User: A tyrosine sits among arginines and glutamates on the regulatory protein RecX from Teredinibacter, and a 72-residue minibinder is modelled against it.

The target sequence, possibly a single domain, is: MNDSSLFSSDVDLSRKIYNAALALLGRREYSQKELHTKLTTKFGSHDQFLSADVEAALQRLESEGYLSDTRYAEAWVRSRMNRGFGRERLRMELAEKGVDEAIAEEALDGKVEEWPEVIETVWRKKFKQNPQGYAEKAKHMKFLRYRGFGFSEIEALFERLNREI

The starting binder is: MDFDEFFASLSPAIREVLLVAMEDKGLSPDSFDLADFRDSPDFDELRIAIRFELGDEEARRFRDTVLRFASR

Here is the predicted structure of the unmutated complex.
């Protein structure tokens, strides 16, 4: 229980975990869950590994301002929108990253005026002309759904394209 | 690894999502390396797309199939 080996190991390994986490955060934003998984994978085979050491390191980094799910979500949304992914998919991606629903929705809503332009840009890059008939609409729908746009967003796009004829 | 064998092991619905993703990314069966795919961001992206389109169970099946075939 109060083995000096365990006590000494906790101090040394927890410092290494913190430093590794800090180095990772110096390169890009991480979510709490993503960083937890990455540190657990890196250090989990050590004889003296405790998951509590990872959790303590993350709590410290958060309190110091180096780790923020809010900043992560904002960066994720910006990056994925620029790559042409829709809000419905981004909501699911952020949930997969362990980002709290309120934080994710705030990040998505921060782009509310841009979403109609995103779907139109993605569509114009992929397709050369408006869909003719139901079969072509289905093909366009399938692609835009894959990119994570909602059905109502896609229908609104098709209505706008029809008015441009 | 034989892409056709991997592809045939997938449900029709998963195959449709995979074909859309490959077309979008400009990938062909001849250049598709399952181990590289497993280790790339594209694996997570496609798994999430399948979850979005088809639900949790199909996404799990896709992941398990990729992991199984990539280890062969």

How do they meet?

Reply: The binder's second and fourth helices both contact that tyrosine, the target's Tyr146, on a mostly helical surface. Every structure and binding effect here is computed, and none is measured. Each variant is compared with the baseline, meaning the best design so far.

User: How does E23V alter the predicted interaction?

Reply: It greatly diminishes it. The binder's Glu23, in helix 2, only grazes the target's Lys126, yet valine leaves no reliable model of the complex. Losing a negative charge near that lysine may matter, though so light a contact hardly explains the drop.

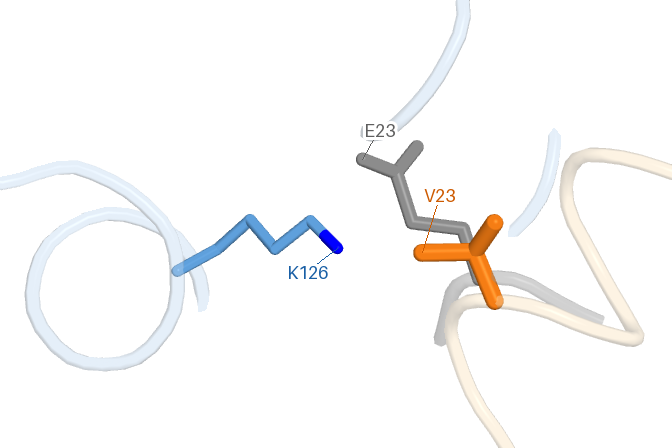
E23V near the target's Lys126, with the old side chain gray, the new one orange and target residues blue. In every panel, a dashed line is a polar contact in that particular model; the description keeps to bonds found in a majority of the models.

User: I need a binder at least as good as the baseline. Does E45D clear that bar?

Reply: It roughly matches it in predicted binding, so the baseline stays. The binder's Glu45, in helix 4, forms salt bridges with the target's Arg80 and Arg83 and a backbone hydrogen bond to Arg89. The shorter aspartate keeps that bond and bridges Arg80 and Arg89, but lies near the target's like-charged Glu93. The trade appears even.

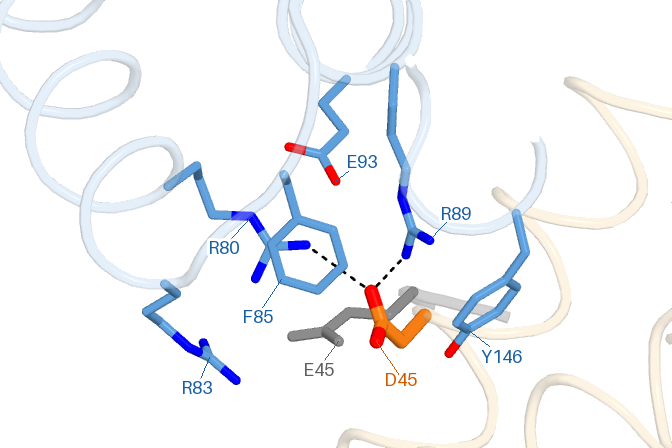
E45D with the target's Arg80, Arg83, Arg89 and Glu93.

User: Say whether D24W with I48N raises binding.

Reply: It doesn't; predicted binding falls sharply, with no dependable pose. In the baseline, the binder's Asp24 lies against the target's Phe143 and Tyr146 and pairs with Arg147, while its Ile48 rests on the target's Glu93 and Glu96. One edit removes a charge and the other a nonpolar surface, and either could be responsible.

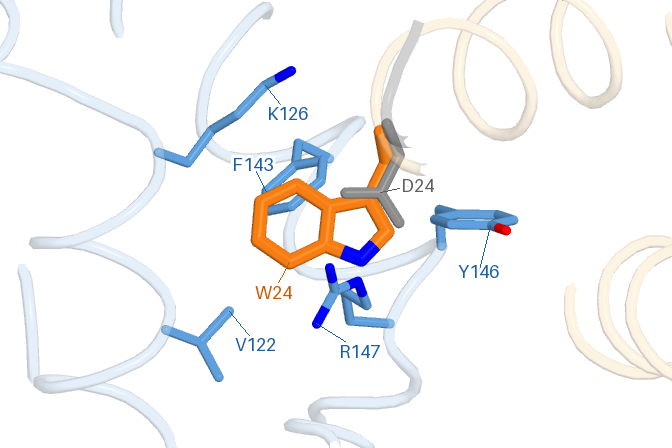
D24W overlaid on the baseline pose, with the target's Phe143, Tyr146 and Arg147.

User: Does M22L strengthen binding?

Reply: No, predicted binding stays about the same. Neither methionine nor leucine at this helix 2 position makes lasting contact with the target.

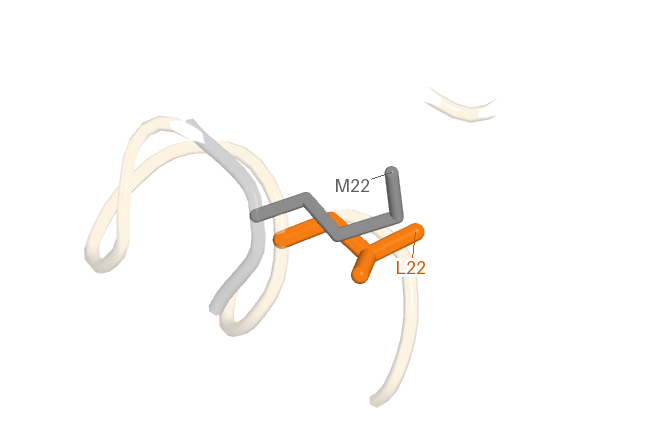
M22L, with no target residue close enough to draw.

User: Does I48Y reduce the binder's hold?

Reply: Yes, the predicted hold is reduced, and the pose becomes uncertain. The binder's Ile48 fits against the target's Glu93 and Glu96, whose side chains have nonpolar stems. Tyrosine's ring may be too large for that space.

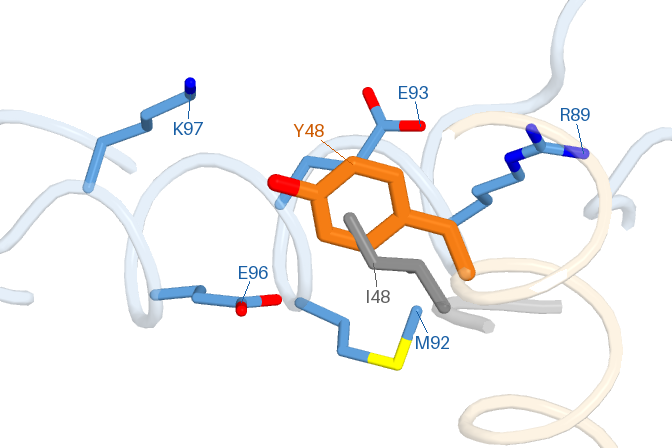
I48Y with the target's Met92, Glu93 and Glu96.

User: What does E45A do to the interaction?

Reply: It is predicted to diminish it greatly, leaving no trustworthy pose. Alanine cannot make the salt bridges from the binder's Glu45 to the target's Arg80 and Arg83. Since aspartate is tolerated, the charge seems to matter more than the length.

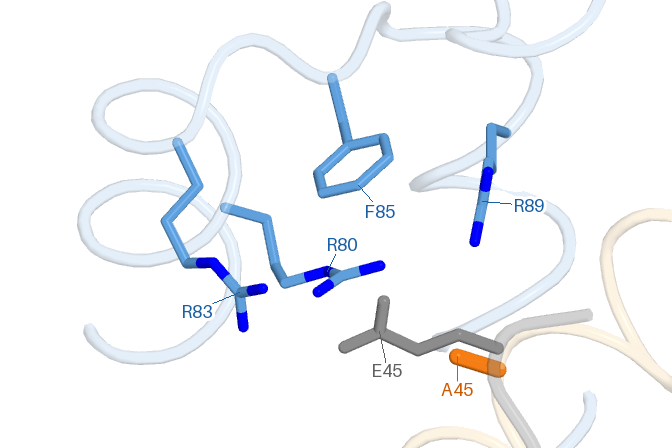
E45A with the target's Arg80, Arg83 and Arg89.

User: Does R51M at least equal the baseline?

Reply: No, its predicted binding falls short. The binder's Arg51, in helix 4, leans on the target's Met92 and forms a salt bridge with Glu96. Methionine touches both but has no charge, which suggests that packing cannot replace the ion pair.

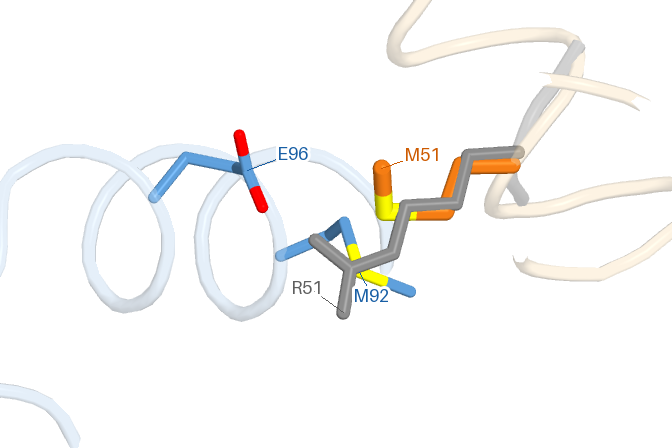
R51M with the target's Met92 and Glu96.

User: Say whether E45D together with L46V raises binding.

Reply: It does in the prediction, and this variant becomes the baseline. The binder's Asp45 again bridges the target's Arg80 and Arg89. Its Leu46 brushes the target's Arg89 and Tyr146, whereas Val46 has no persistent contact. E45D alone is neutral, so L46V seems to contribute, perhaps only alongside aspartate. The contacts don't show how.

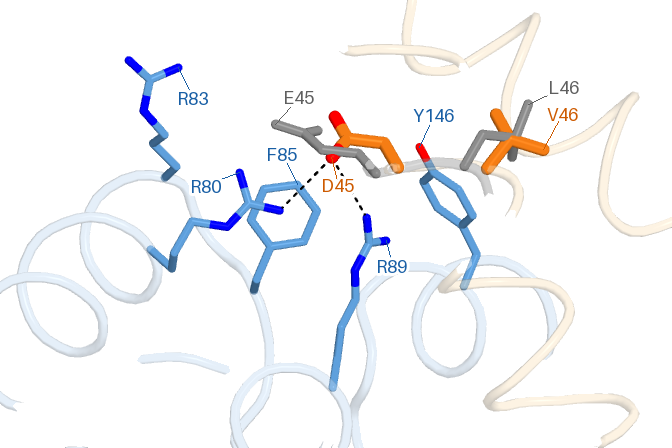
E45D and L46V with the target's Arg80, Arg89 and Tyr146.

User: Do V20E and F52Q together strengthen binding?

Reply: No, predicted binding gets far weaker, and no pose is convincing. The binder's Val20 sits on the target's Phe143 and Tyr146, and its Phe52 lies against the target's Glu88, Met92, Arg145 and Gly148. Both nonpolar contacts receive polar side chains at once, so their effects can't be separated.

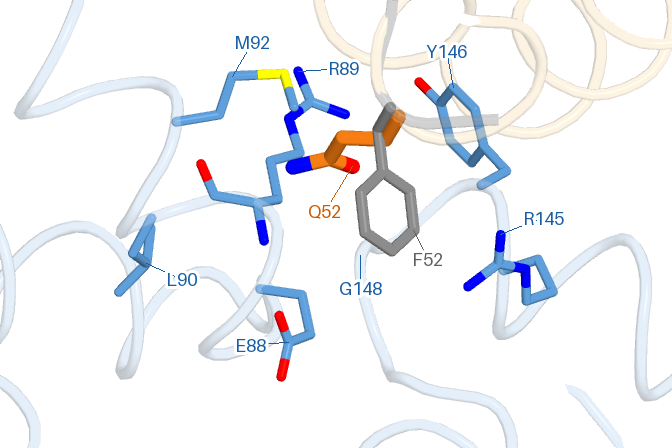
F52Q overlaid on the baseline pose, with the target's Glu88, Met92, Arg145 and Gly148.

User: Does D45E with F52W loosen the hold?

Reply: Yes, the modelled hold is looser. Restoring the binder's Glu45 keeps the salt bridge to the target's Arg80 but loses the one to Arg89. Its Trp52 gains a hydrogen bond to the backbone of the target's Arg145 but leaves Met92. This variant alone can't assign the cost.

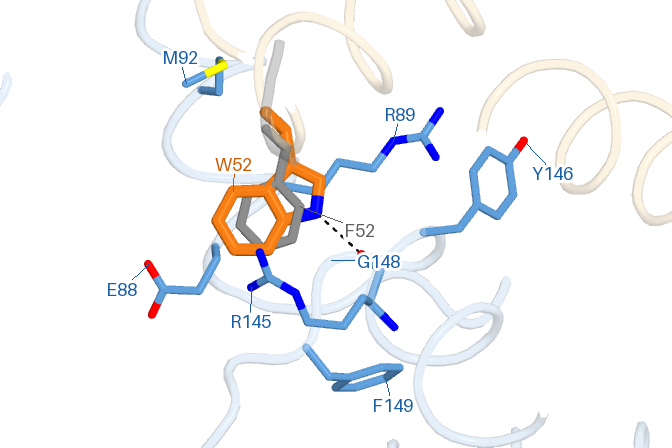
F52W with the target's Glu88, Met92, Arg145 and Gly148.

User: How does F52W by itself alter the interaction?

Reply: The predicted interaction is diminished. The binder's Trp52 makes the same hydrogen bond and reaches the target's Gly150, but again loses Met92. The larger ring apparently trades useful nonpolar packing for contacts worth less.

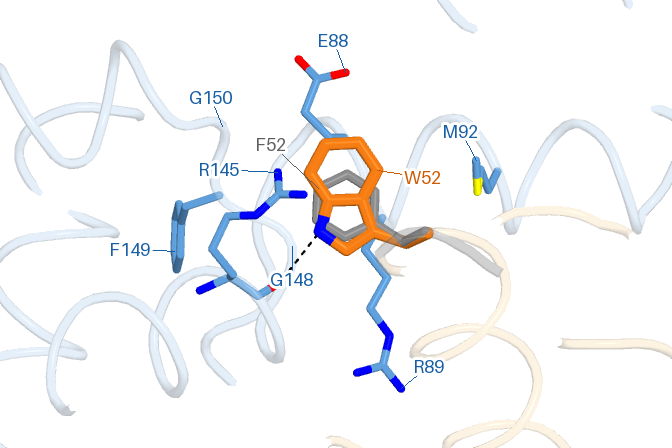
F52W with the target's Met92, Arg145, Gly148 and Gly150.

User: Is the L34P variant at least as good as the baseline?

Reply: Yes, it is predicted to be about level, and the edit isn't kept. Proline can disrupt helices, but this position in the binder's helix 3 has no stable target contact with either residue.

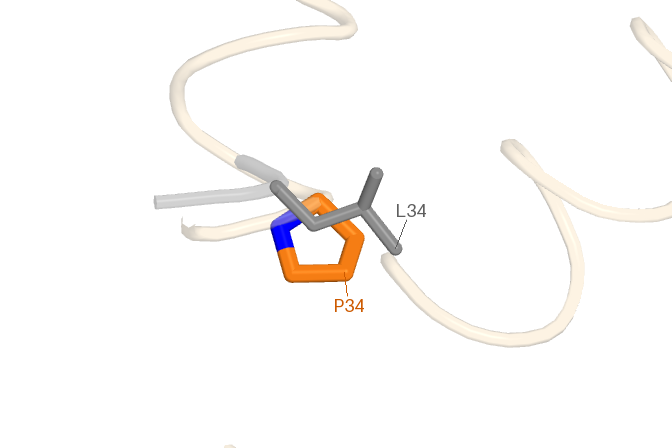
L34P, with no target residue within drawing range.

User: Say whether K25W raises binding.

Reply: It doesn't; it lowers predicted binding greatly. Lysine and tryptophan at this helix 2 position both just skim the target's Tyr146. Elsewhere, the binder's Glu53 loses its hydrogen bond to that tyrosine's backbone. The bulky ring may shift the fit, but the contacts don't account for so large a loss.

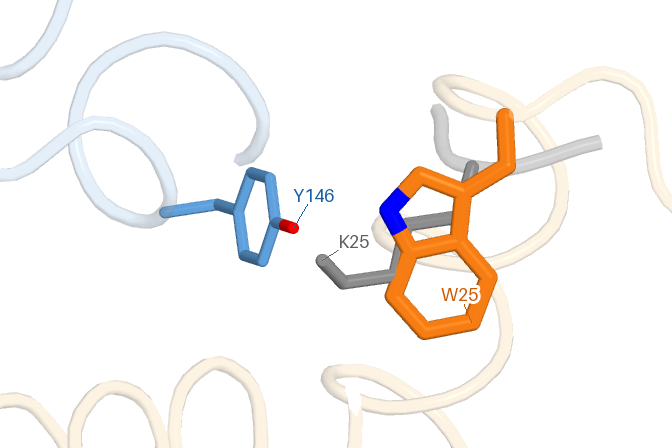
K25W beside the target's Tyr146.

User: Does F52K strengthen binding?

Reply: No, binding is expected to be much weaker, with no credible pose. Lysine puts a positive charge where the binder's Phe52 covers the target's Met92, next to Arg145. Burying that charge is probably costly, even with the target's Glu88 nearby.

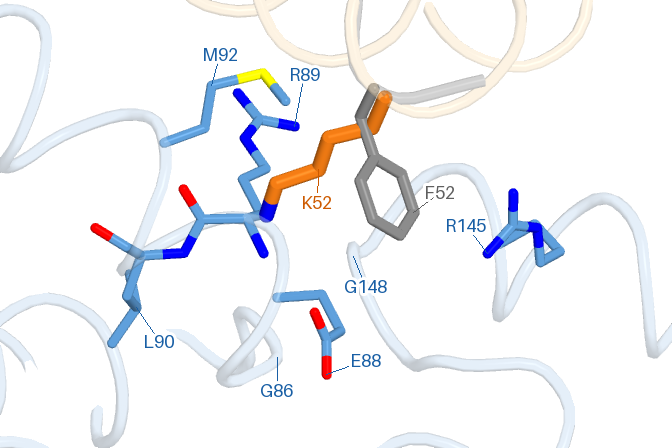
F52K overlaid on the baseline pose, with the target's Glu88, Met92 and Arg145.

User: Does F52L reduce the hold?

Reply: No, the predicted hold becomes firmer, making this the baseline. The binder's Leu52 keeps the target's Glu88 and Met92, and exchanges Arg145 and Gly148 for Arg89. The binder's Ile48 now reaches Met92 too, although its Glu53 loses packing on Arg145 and the hydrogen bond to Tyr146. A smaller nonpolar side chain seems to let helix 4 settle around the methionine.

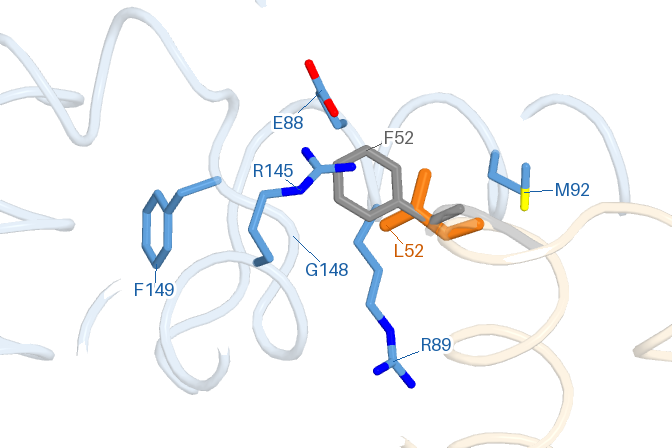
F52L with the target's Glu88, Arg89, Met92 and Arg145.

User: State how D45K alters the interaction.

Reply: The computed interaction is greatly diminished, and the pose is unreliable. The binder's Asp45 pairs with the target's Arg80 and Arg89, so lysine likely turns attraction into repulsion.

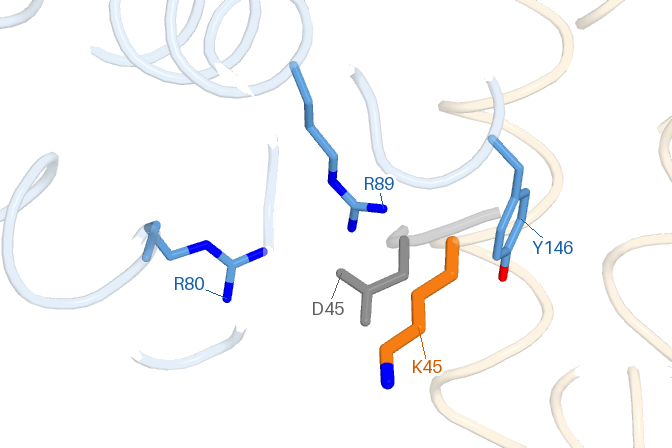
D45K with the target's Arg80 and Arg89.

User: Does R51E with L52Y reach the baseline's level?

Reply: No, predicted binding falls far short, without a settled pose. The binder's Arg51 pairs with the target's Glu96, which glutamate would repel. Tyrosine adds bulk and a hydroxyl where the binder's Leu52 meets the target's Glu88, Arg89 and Met92. Either edit could do the damage.

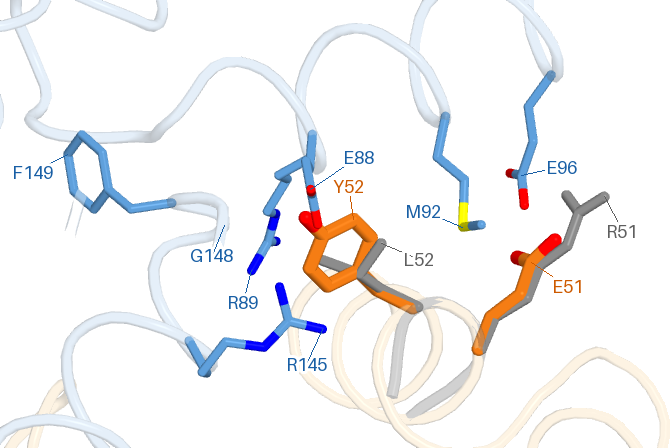
R51E and L52Y overlaid on the baseline pose, with the target's Glu88, Met92 and Glu96.

User: Say whether D24W with D45Q raises binding.

Reply: It doesn't; predicted binding drops steeply, and the placement is uncertain. The binder gives up two acids, Asp24 facing the target's Arg147 and Asp45 facing Arg80 and Arg89. Both variants containing D24W fare badly, but each has a second edit, so its own effect is unknown.

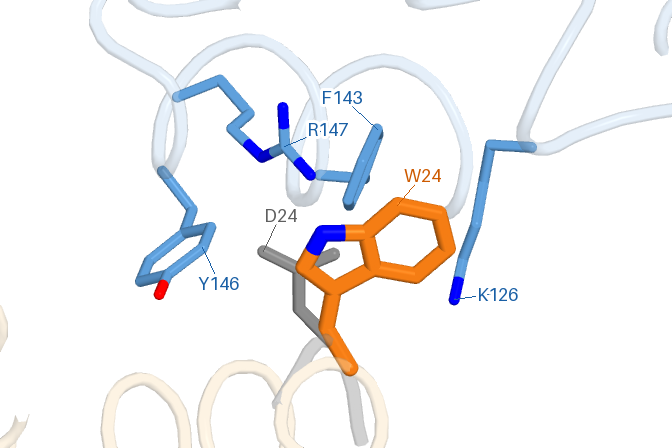
D24W overlaid on the baseline pose, with the target's Phe143, Tyr146 and Arg147.

User: Does E53L strengthen binding?

Reply: Yes, it strengthens predicted binding and is kept. In the baseline, the binder's Glu53 forms a salt bridge with the target's Arg145. Leucine instead nestles against Arg145 and Tyr146, while the binder's Ile48 loses contact with the target's Arg89. Covering the ring and the arginine's stem seems worth more than that ion pair.

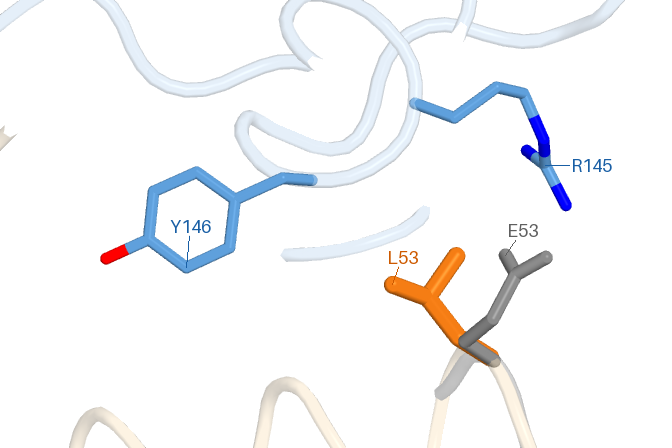
E53L with the target's Arg145 and Tyr146.

User: Which design is best overall?

Reply: The one carrying E45D, L46V, F52L and E53L. It is predicted to bind far better than the start, with a confidently modelled interface.

Its sequence is: MDFDEFFASLSPAIREVLLVAMEDKGLSPDSFDLADFRDSPDFDDVRIAIRLLLGDEEARRFRDTVLRFASR

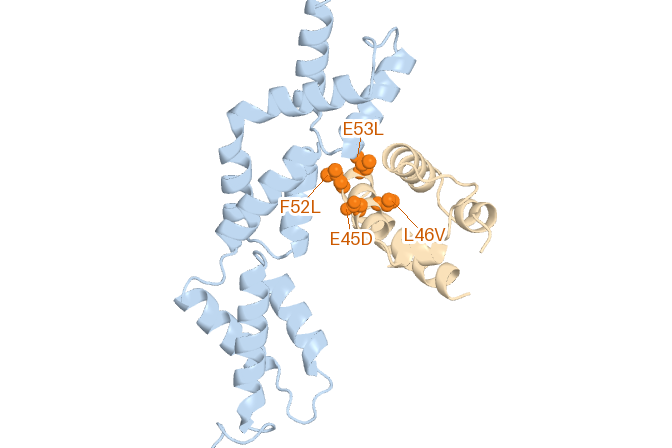
The final complex, with the target pale blue, the binder pale orange and the changed side chains as orange spheres.

User: What does this target want from a binder?

Reply: The predictions favor a nonpolar center ringed by matched charges. On the binder, Ile48 and Leu52 gather around the target's Met92, while Val20, Ala21, Ala49 and Leu53 cover its Tyr146. Leucine does best among the residues tried at 52 and 53, and Val46 is favored alongside Asp45.

Around that center, the predictions favor an acid at binder position 45 for the target's arginines, and arginine at 51 for its Glu96. The binder's Glu23 is worth keeping too, and pairs with the target's Lys126 in the final model. Further salt bridges join the binder's Glu16, Asp24 and Arg47 to the target's Lys142, Arg147 and Glu96 respectively, though none is tested alone.

They disfavor removing the charge at binder positions 23, 45 or 51, placing lysine at 45 or 52, and introducing tryptophan at 25 or 52 or tyrosine at 48.